Mutating a nanobody against a RelE/StbE toxin

The target is an mRNA interferase toxin of the RelE/StbE family, from a type II toxin-antitoxin system in Pseudomonadota.

Target sequence: MKLIWARPSAADRRAIRDYIAQENPAAALALDELFSEKALLLTKHPGIGRPGRIVGTRELVIQRNYILIYRVIGGVVRVLGLVHAARQWPPTP

Starting nanobody, numbered sequentially rather than by an antibody scheme: QLQLVESGGGLVQAGGSMRLSCAASRNIELYIMGWHRQAPGKQRELVAKIVGDKTDYADSVKGRFTISRDNTKNTVYLQMNSLKVEDTAVYYCAAAGFSGITVYWGQGTQVTVSS

Predicted structure:
């Protein structure tokens, strides 16, 4: 399967990395690599996430703390966003 | 990067209706979209938000206002019915990715409800 990070999800990933790097650059790098690793895992096992809170999406929990929101359509895993598990969702814009 | 432009504001009589539009410079399907308003001398407040099929409204507008989107036109709408003088405010379109970390704002459109 192909993996695509949708533009807003790539922005989420960068924002999380930048935020954590202010305090702990090594942890930021490690977490970002884990996000990439788990997203690639979905190309082999797209069904391991749970049904998402948005109809037509799925969610994969990463290290208790983060949720990767994705969709599977036509042999493509499309990552739609990354959210912190403890944060109220959807956030107010 | 994501640019939002509101339109449709103006003067309307109490009890009337008005529809606001927010045109986005990019596809909005994967954003949380919202309408906020700020009346003179008051803090900006959320009016409505939409993501996927889920909508949420401030209590003060529930049943009178409807948020909707057309992803093919990259546009979000706010239908405002049964308008009251207290609905007078500048209305702002906002967008956030699912994390809520980055928020984009429009420049606002004035809505004035006269009695």
């Amino acid at each position: 399967m192909k993996l695509i990070w949708a533009r807003p999800s790539a922005a989420d990933r960068r924002a999380i990395r930048d935020y954590i790097a202010q305090e702990n650059p090594a942890a930021a790098l490690a977490l970002d690599e884990l996000f990439s690793e788990k997203a690639l895992l979905l190309t082999k096992h797209p069904g391991i996430g749970r049904p998402g809170r948005i109809v037509g999406t799925r969610e994969l929990v990463i290290q208790r703390n983060y949720i990767l929101i994705y969709r599977v359509i036509g042999g493509v895993v499309r990552v739609l966003g990354l959210v912190h598990a403890a944060r109220q969702w959807p956030p107010t814009p | 990067q994501l640019q939002l432009v509101e339109s449709g504001g103006g003067l309307v009589q109490a009890g009337g209706s008005m529809r606001l539009s927010c045109a986005a410079s990019r596809n909005i399907e994967l954003y949380i979209m919202g309408w906020h308003r700020q009346a003179p001398g008051k803090q900006r407040e959320l009016v409505a938000k939409i993501v996927g099929d889920k909508t949420d409204y401030a209590d003060s507008v529930k049943g009178r206002f409807t948020i909707s989107r057309d992803n093919t036109k990259n546009t979000v709408y706010l239908q405002m019915n049964s308008l009251k003088v207290e609905d007078t405010a500048v209305y702002y379109c906002a967008a956030a990715g699912f994390s809520g970390i980055t928020v984009y704002w429009g420049q606002g459109t004035q809505v004035t409800v006269s009695s």

All structures here are predicted, and every verdict on binding is computed from them rather than measured.

Does L30N hurt or help, given that the binder's L30, in CDR1, rests against target L80? The prediction is that it hurts. N30 sits against target A6 and P8 instead, and the binder loses a salt bridge from E29 to target R71 and a hydrogen bond from K49 to the backbone of target P90. A small polar amide is probably a poor partner for the greasy L80. The starting design remains the parent, the best so far and the base for the next mutation.

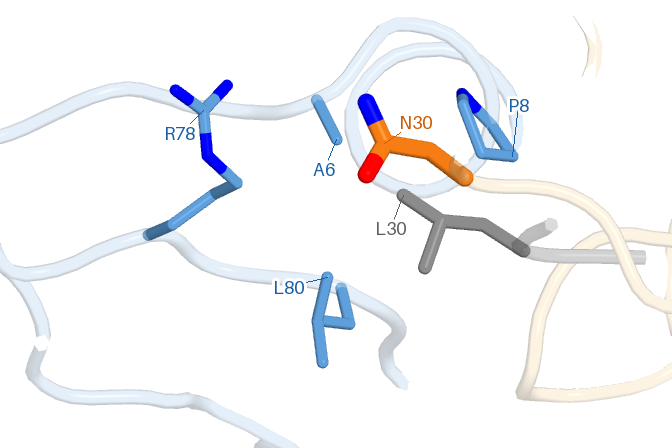
L30N beside target A6, P8, R78 and L80, with the old side chain gray, the new one orange and target residues blue. The close-ups each come from a single predicted structure, whose polar contacts are dashed; the text counts only contacts that most of the models share.

In CDR3, F98 nestles among target I54, I69, L80, G81 and W89, with a backbone hydrogen bond to W89. Does binding get better or worse with F98Y? Much worse, the prediction says. The design has no reliable placement on the target, so there are no new contacts to inspect. Tyrosine adds only a hydroxyl, which suggests that this hydrophobic pocket has little tolerance for a polar group.

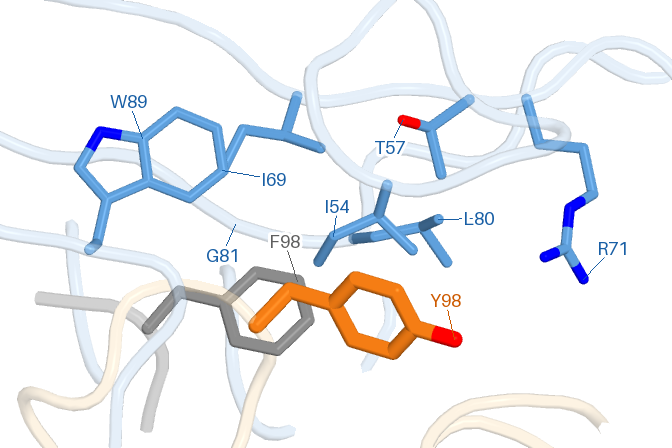
F98Y among target I54, I69, L80, G81 and W89.

R26, in CDR1, lies against target R7, putting two positive charges close together. Is R26W a better binder, a worse one or equivalent? A far worse one, as modelled, with no convincing pose. Removing the repulsion sounds useful, so the old contact does not explain this. The bulky indole may simply be hard to accommodate.

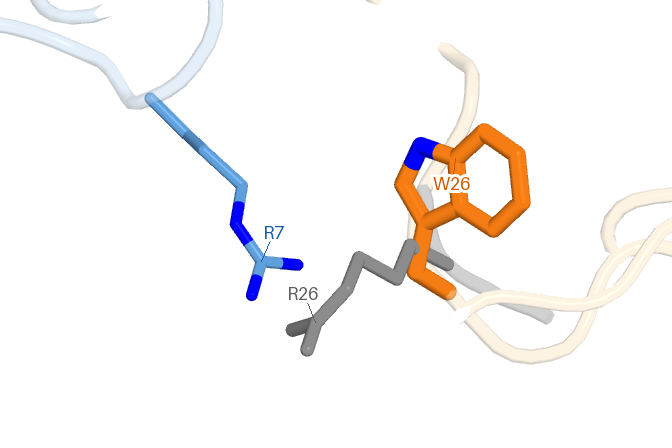
R26W next to target R7.

The binder's K49, in CDR2, hydrogen bonds to target T92 and the backbone of P90, and leans on P93. Does K49M help or hurt? It is predicted to hurt badly, and no dependable complex emerges. Methionine keeps a long, flexible chain but lacks the amino group, so the likely cost is the hydrogen bonding to the target's C-terminal tail.

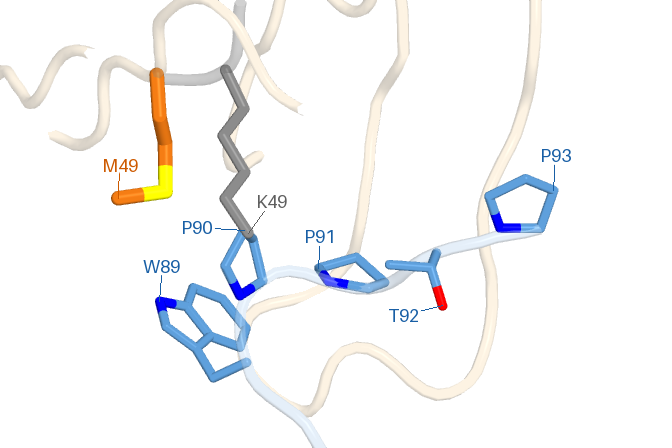
K49M with target residues W89 through P93.

The binder's K54 (CDR2) touches target P90, S99 (CDR3) hydrogen bonds to target D12, and G100 (CDR3) grazes target P91. Is binding better or worse with K54Y + S99W + G100Y? It is expected to be much worse, and the pose is uncertain. Three new aromatic side chains may crowd the interface, but this design alone cannot assign the blame.

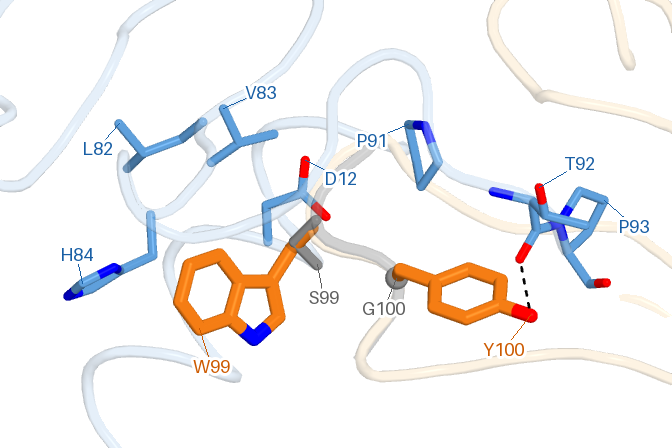
S99W + G100Y near target D12, L82, V83, H84 and P91 through P93.

How does G100W rate alone, replacing the glycine that just brushes target P91: better, worse or equivalent? It is a far worse predicted binder, with no trustworthy pose. Glycine takes up little room and allows backbone turns that other residues resist, and CDR3 may depend on either property.

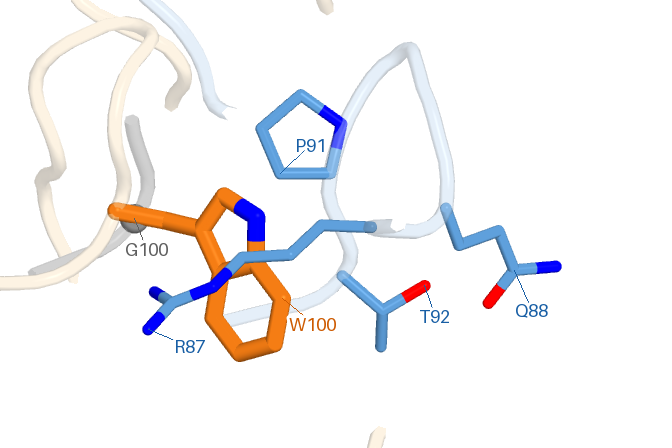
G100W near target R87, Q88, P91 and T92.

Does S99H hurt or help, in place of the serine that touches and hydrogen bonds to target D12? It hurts predicted binding severely, and the nanobody cannot be placed with confidence. Histidine can form hydrogen bonds too, but its ring probably does not fit where the short hydroxyl does.

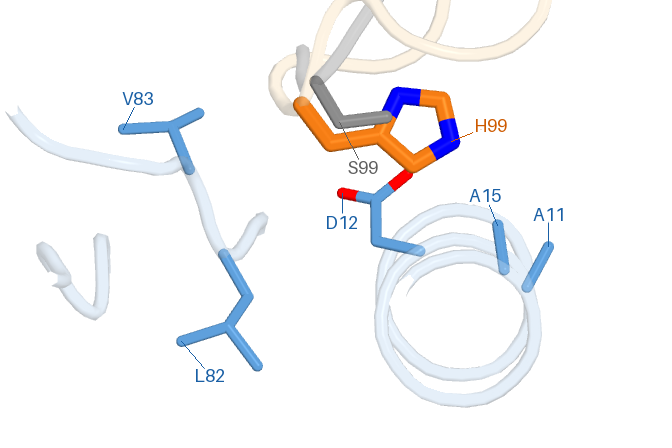
S99H with target A11, D12, A15, L82 and V83.

Further along CDR3, I101 contacts A15 on a target helix. Does binding get worse or better with I101L? Better, according to the prediction. L101 keeps A15 and also reaches target I16, while the binder's S99 gains a backbone-to-backbone hydrogen bond with target L82. Moving the side chain's branch one carbon outward may let the loop settle more snugly. This design becomes the parent.

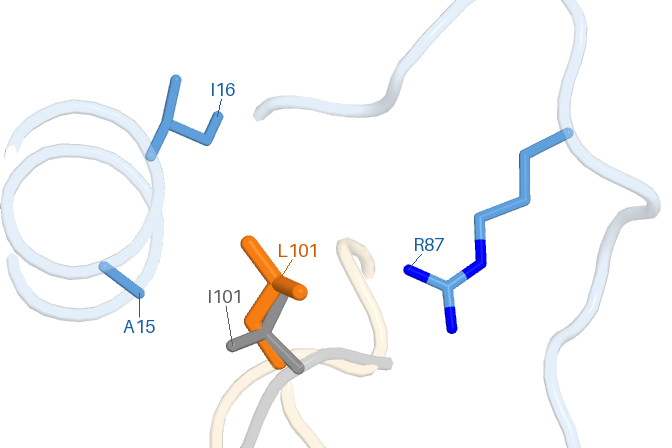
I101L beside target A15, I16 and R87.

In this parent, K49 still hydrogen bonds to target P90 and T92 and touches P93. Does K49A make a better, worse or equivalent binder? A far worse one in the model, without a credible pose. Both alanine and the much longer methionine fare badly here, which points to lysine's amino group as the important part.

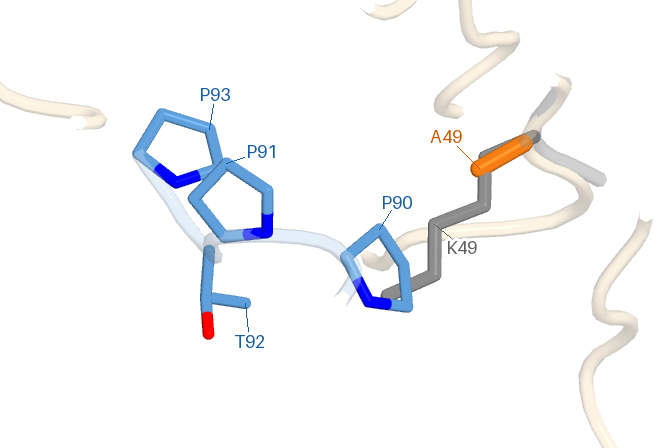
K49A with target P90, P91, T92 and P93.

Y31, in CDR1, rests on target P8. Does Y31N help or hurt? The computed answer is that it hurts greatly, leaving the binding mode unresolved. Aromatic rings pair well with proline, and asparagine probably cannot replace that broad, flat surface.

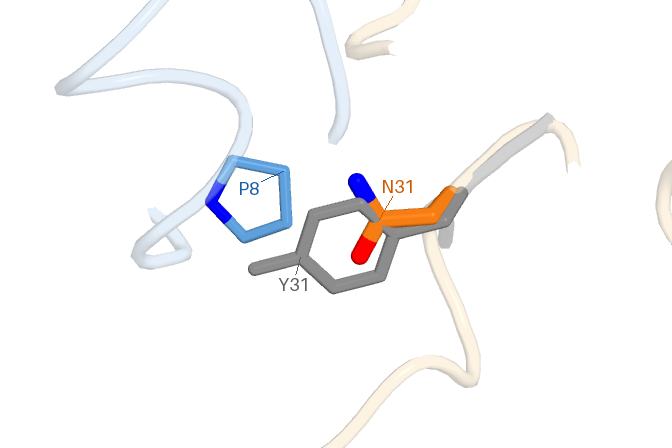
Y31N next to target P8.

The binder's K54 only skims target R53 in the current parent. Is binding better or worse with K54R? It is predicted to be better. R54 hydrogen bonds to the backbone of target W89 and lies against P90. Arginine keeps the positive charge while adding reach and hydrogen bond donors, which plausibly suits the backbone carbonyls of the tail. The parent now carries K54R + I101L.

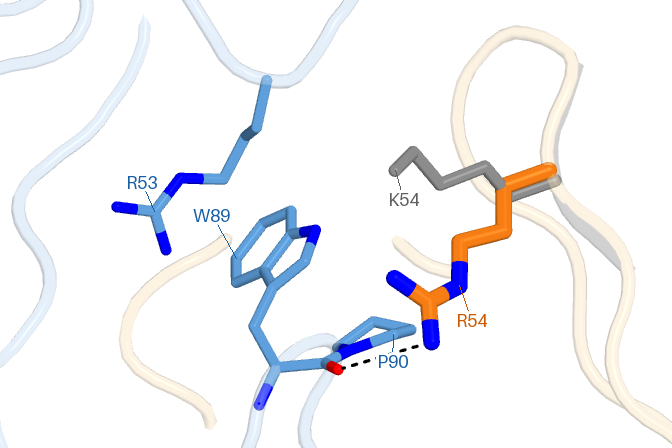
K54R with target R53, W89 and P90.

The binder's F98 still fills the pocket formed by target I54, I69, L80, G81 and W89. Is F98H better, worse or equivalent? It is a worse binder, as modelled. The pose shifts, and H98 keeps I54, I69 and L80 but loses G81 and W89. A few contacts appear elsewhere, though the salt bridge from binder E29 to target R71 breaks. The smaller, more polar ring seems only a partial substitute for phenylalanine.

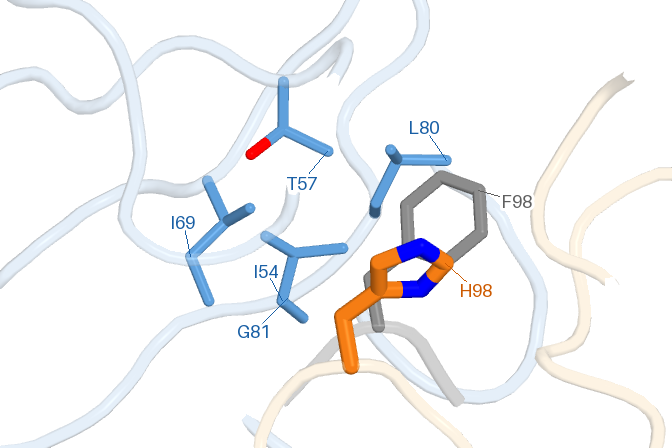
F98H among target I54, I69, L80 and G81, with the parent laid onto the new pose.

Does L30Y hurt or help, now that the binder's L30 touches both target P8 and L80? Neither: predicted binding is about the same. Y30 keeps L80 and trades P8 for target A6 and R78, while binder I32 loses touch with target P90. Compared with asparagine, tyrosine probably offers enough nonpolar surface to stand in for leucine. The parent keeps L30.

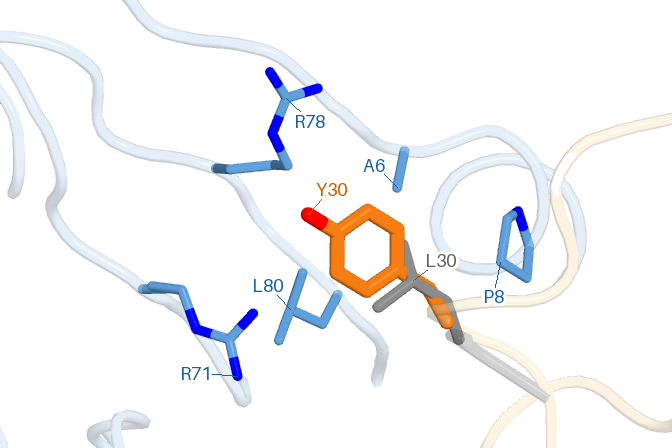
L30Y near target A6, P8, R71, R78 and L80.

In CDR2, V51 contacts target W89 and P90. In CDR3, T102 lightly brushes target A11 and A15, and V103 rests on target P93. Does binding get better or worse with V51E + T102L + V103A? Much worse, by the prediction, and no reliable pose remains. A charge beside nonpolar rings could be costly, as could trimming the side chain that meets P93, but the three effects cannot be separated.

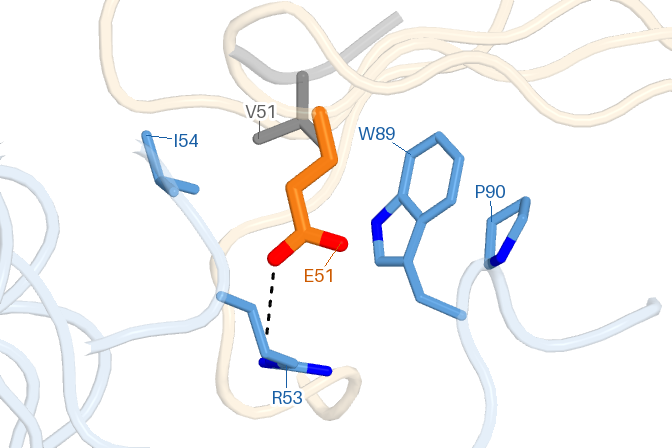
V51E beside target R53, I54, W89 and P90.

Does F98Q help or hurt, putting a flexible amide where the binder's ring meets target I54, I69, L80, G81 and W89? It is predicted to hurt a great deal. In a shifted pose, Q98 retains only I69 and G81 and makes a backbone hydrogen bond to target D12. Contacts along the tail rearrange, with binder I32 coming away from target P90, P91 and P93. Tyrosine, histidine and glutamine are all more polar than phenylalanine and all fare worse, so the pocket appears to prefer a purely hydrophobic ring.

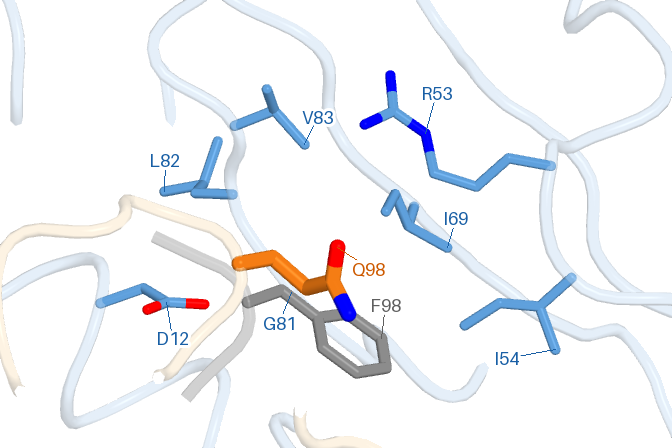
F98Q with target D12, I54, I69, G81 and nearby residues.

The binder's R26 still sits by the like-charged target R7, K49 hydrogen bonds to target P90 and T92, and V51 touches target W89 and P90. Is R26D + K49Y + V51R a better, worse or equivalent binder? Far worse, as computed. The pose moves, D26 forms a salt bridge with target R7, and R51 contacts target I54 and P90 and hydrogen bonds to the backbone of P91. Y49 touches only target P93. Losing lysine's hydrogen bonds would fit the other results at position 49, though this design does not isolate the cause. An attractive new salt bridge does not guarantee a better design.

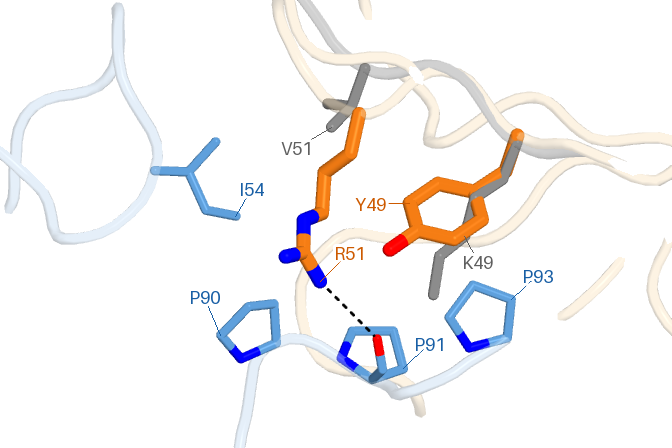
K49Y + V51R near target I54, P90, P91 and P93, with the parent laid onto the new pose.

Besides R26 next to target R7, the parent has I32 (CDR1) against target W89, P90, P91 and P93, and A95 (CDR3) just within reach of target P93. Does binding get worse or better with R26G + I32F + A95F? Better, the prediction says, and this design becomes the parent. G26 makes no lasting target contact, F32 lies on target T92 and P93, and F95 meets target P8.

The pose shifts as well. Binder Y31 now touches target L80 and hydrogen bonds to its backbone, binder L30 moves from target P8 and L80 to R71, and binder K49 gives up its bond to target P90 while keeping the one to T92. Relief of charge repulsion and two new pairings of an aromatic ring with proline are plausible reasons for the gain, but no single mutation can take the credit.

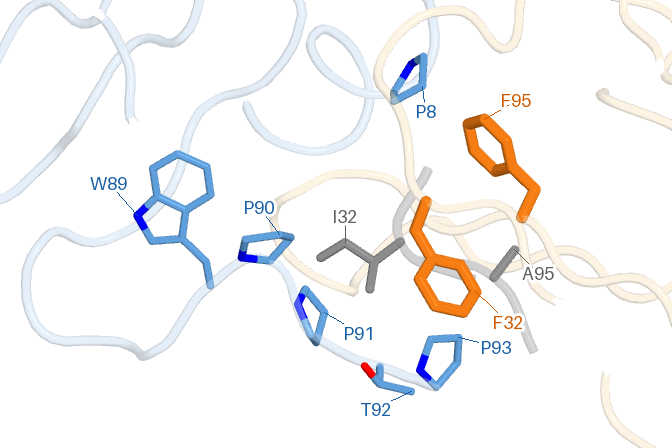
I32F + A95F with target P8 and W89 through P93.

The best design overall carries R26G + I32F + K54R + A95F + I101L. It is predicted to bind far better than the starting nanobody, and its interface is modelled with confidence.

Final sequence: QLQLVESGGGLVQAGGSMRLSCAASGNIELYFMGWHRQAPGKQRELVAKIVGDRTDYADSVKGRFTISRDNTKNTVYLQMNSLKVEDTAVYYCAFAGFSGLTVYWGQGTQVTVSS

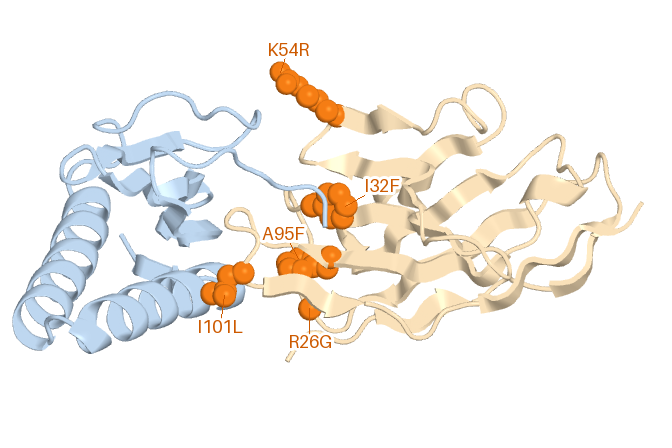
The whole final complex, with the target pale blue, the binder pale orange and the side chains that differ from the start as orange spheres.

The predictions favor a binder that fills the target's hydrophobic pocket and holds its proline-rich tail. For the pocket, lined by target I54, I69, L80 and W89, they favor phenylalanine at position 98. For the tail, they favor lysine at 49, hydrogen bonded to target T92. In the final model, the binder's framework H36 bonds to the backbone of target P93, and its F32, L46, A96 and V103 supply nonpolar surface around those last two residues.

Around that core, the favored binder has an aromatic Y31 on target P8, a small S99 donating a hydrogen bond to target D12, and glycine at 100. Leucine or tyrosine serves at 30, and the best design retains the salt bridge from E29 to target R71. Leucine at 101 and arginine at 54 each improve predicted binding as single mutations, although in the final pose L101 has moved to target A11 and R54 is no longer a main contact. G26, F32 and F95 are supported only as a set.

The predictions argue against more polar side chains at 98, asparagine at 30 or 31, any of the tested replacements for K49, and bulky rings at 26, 99 or 100.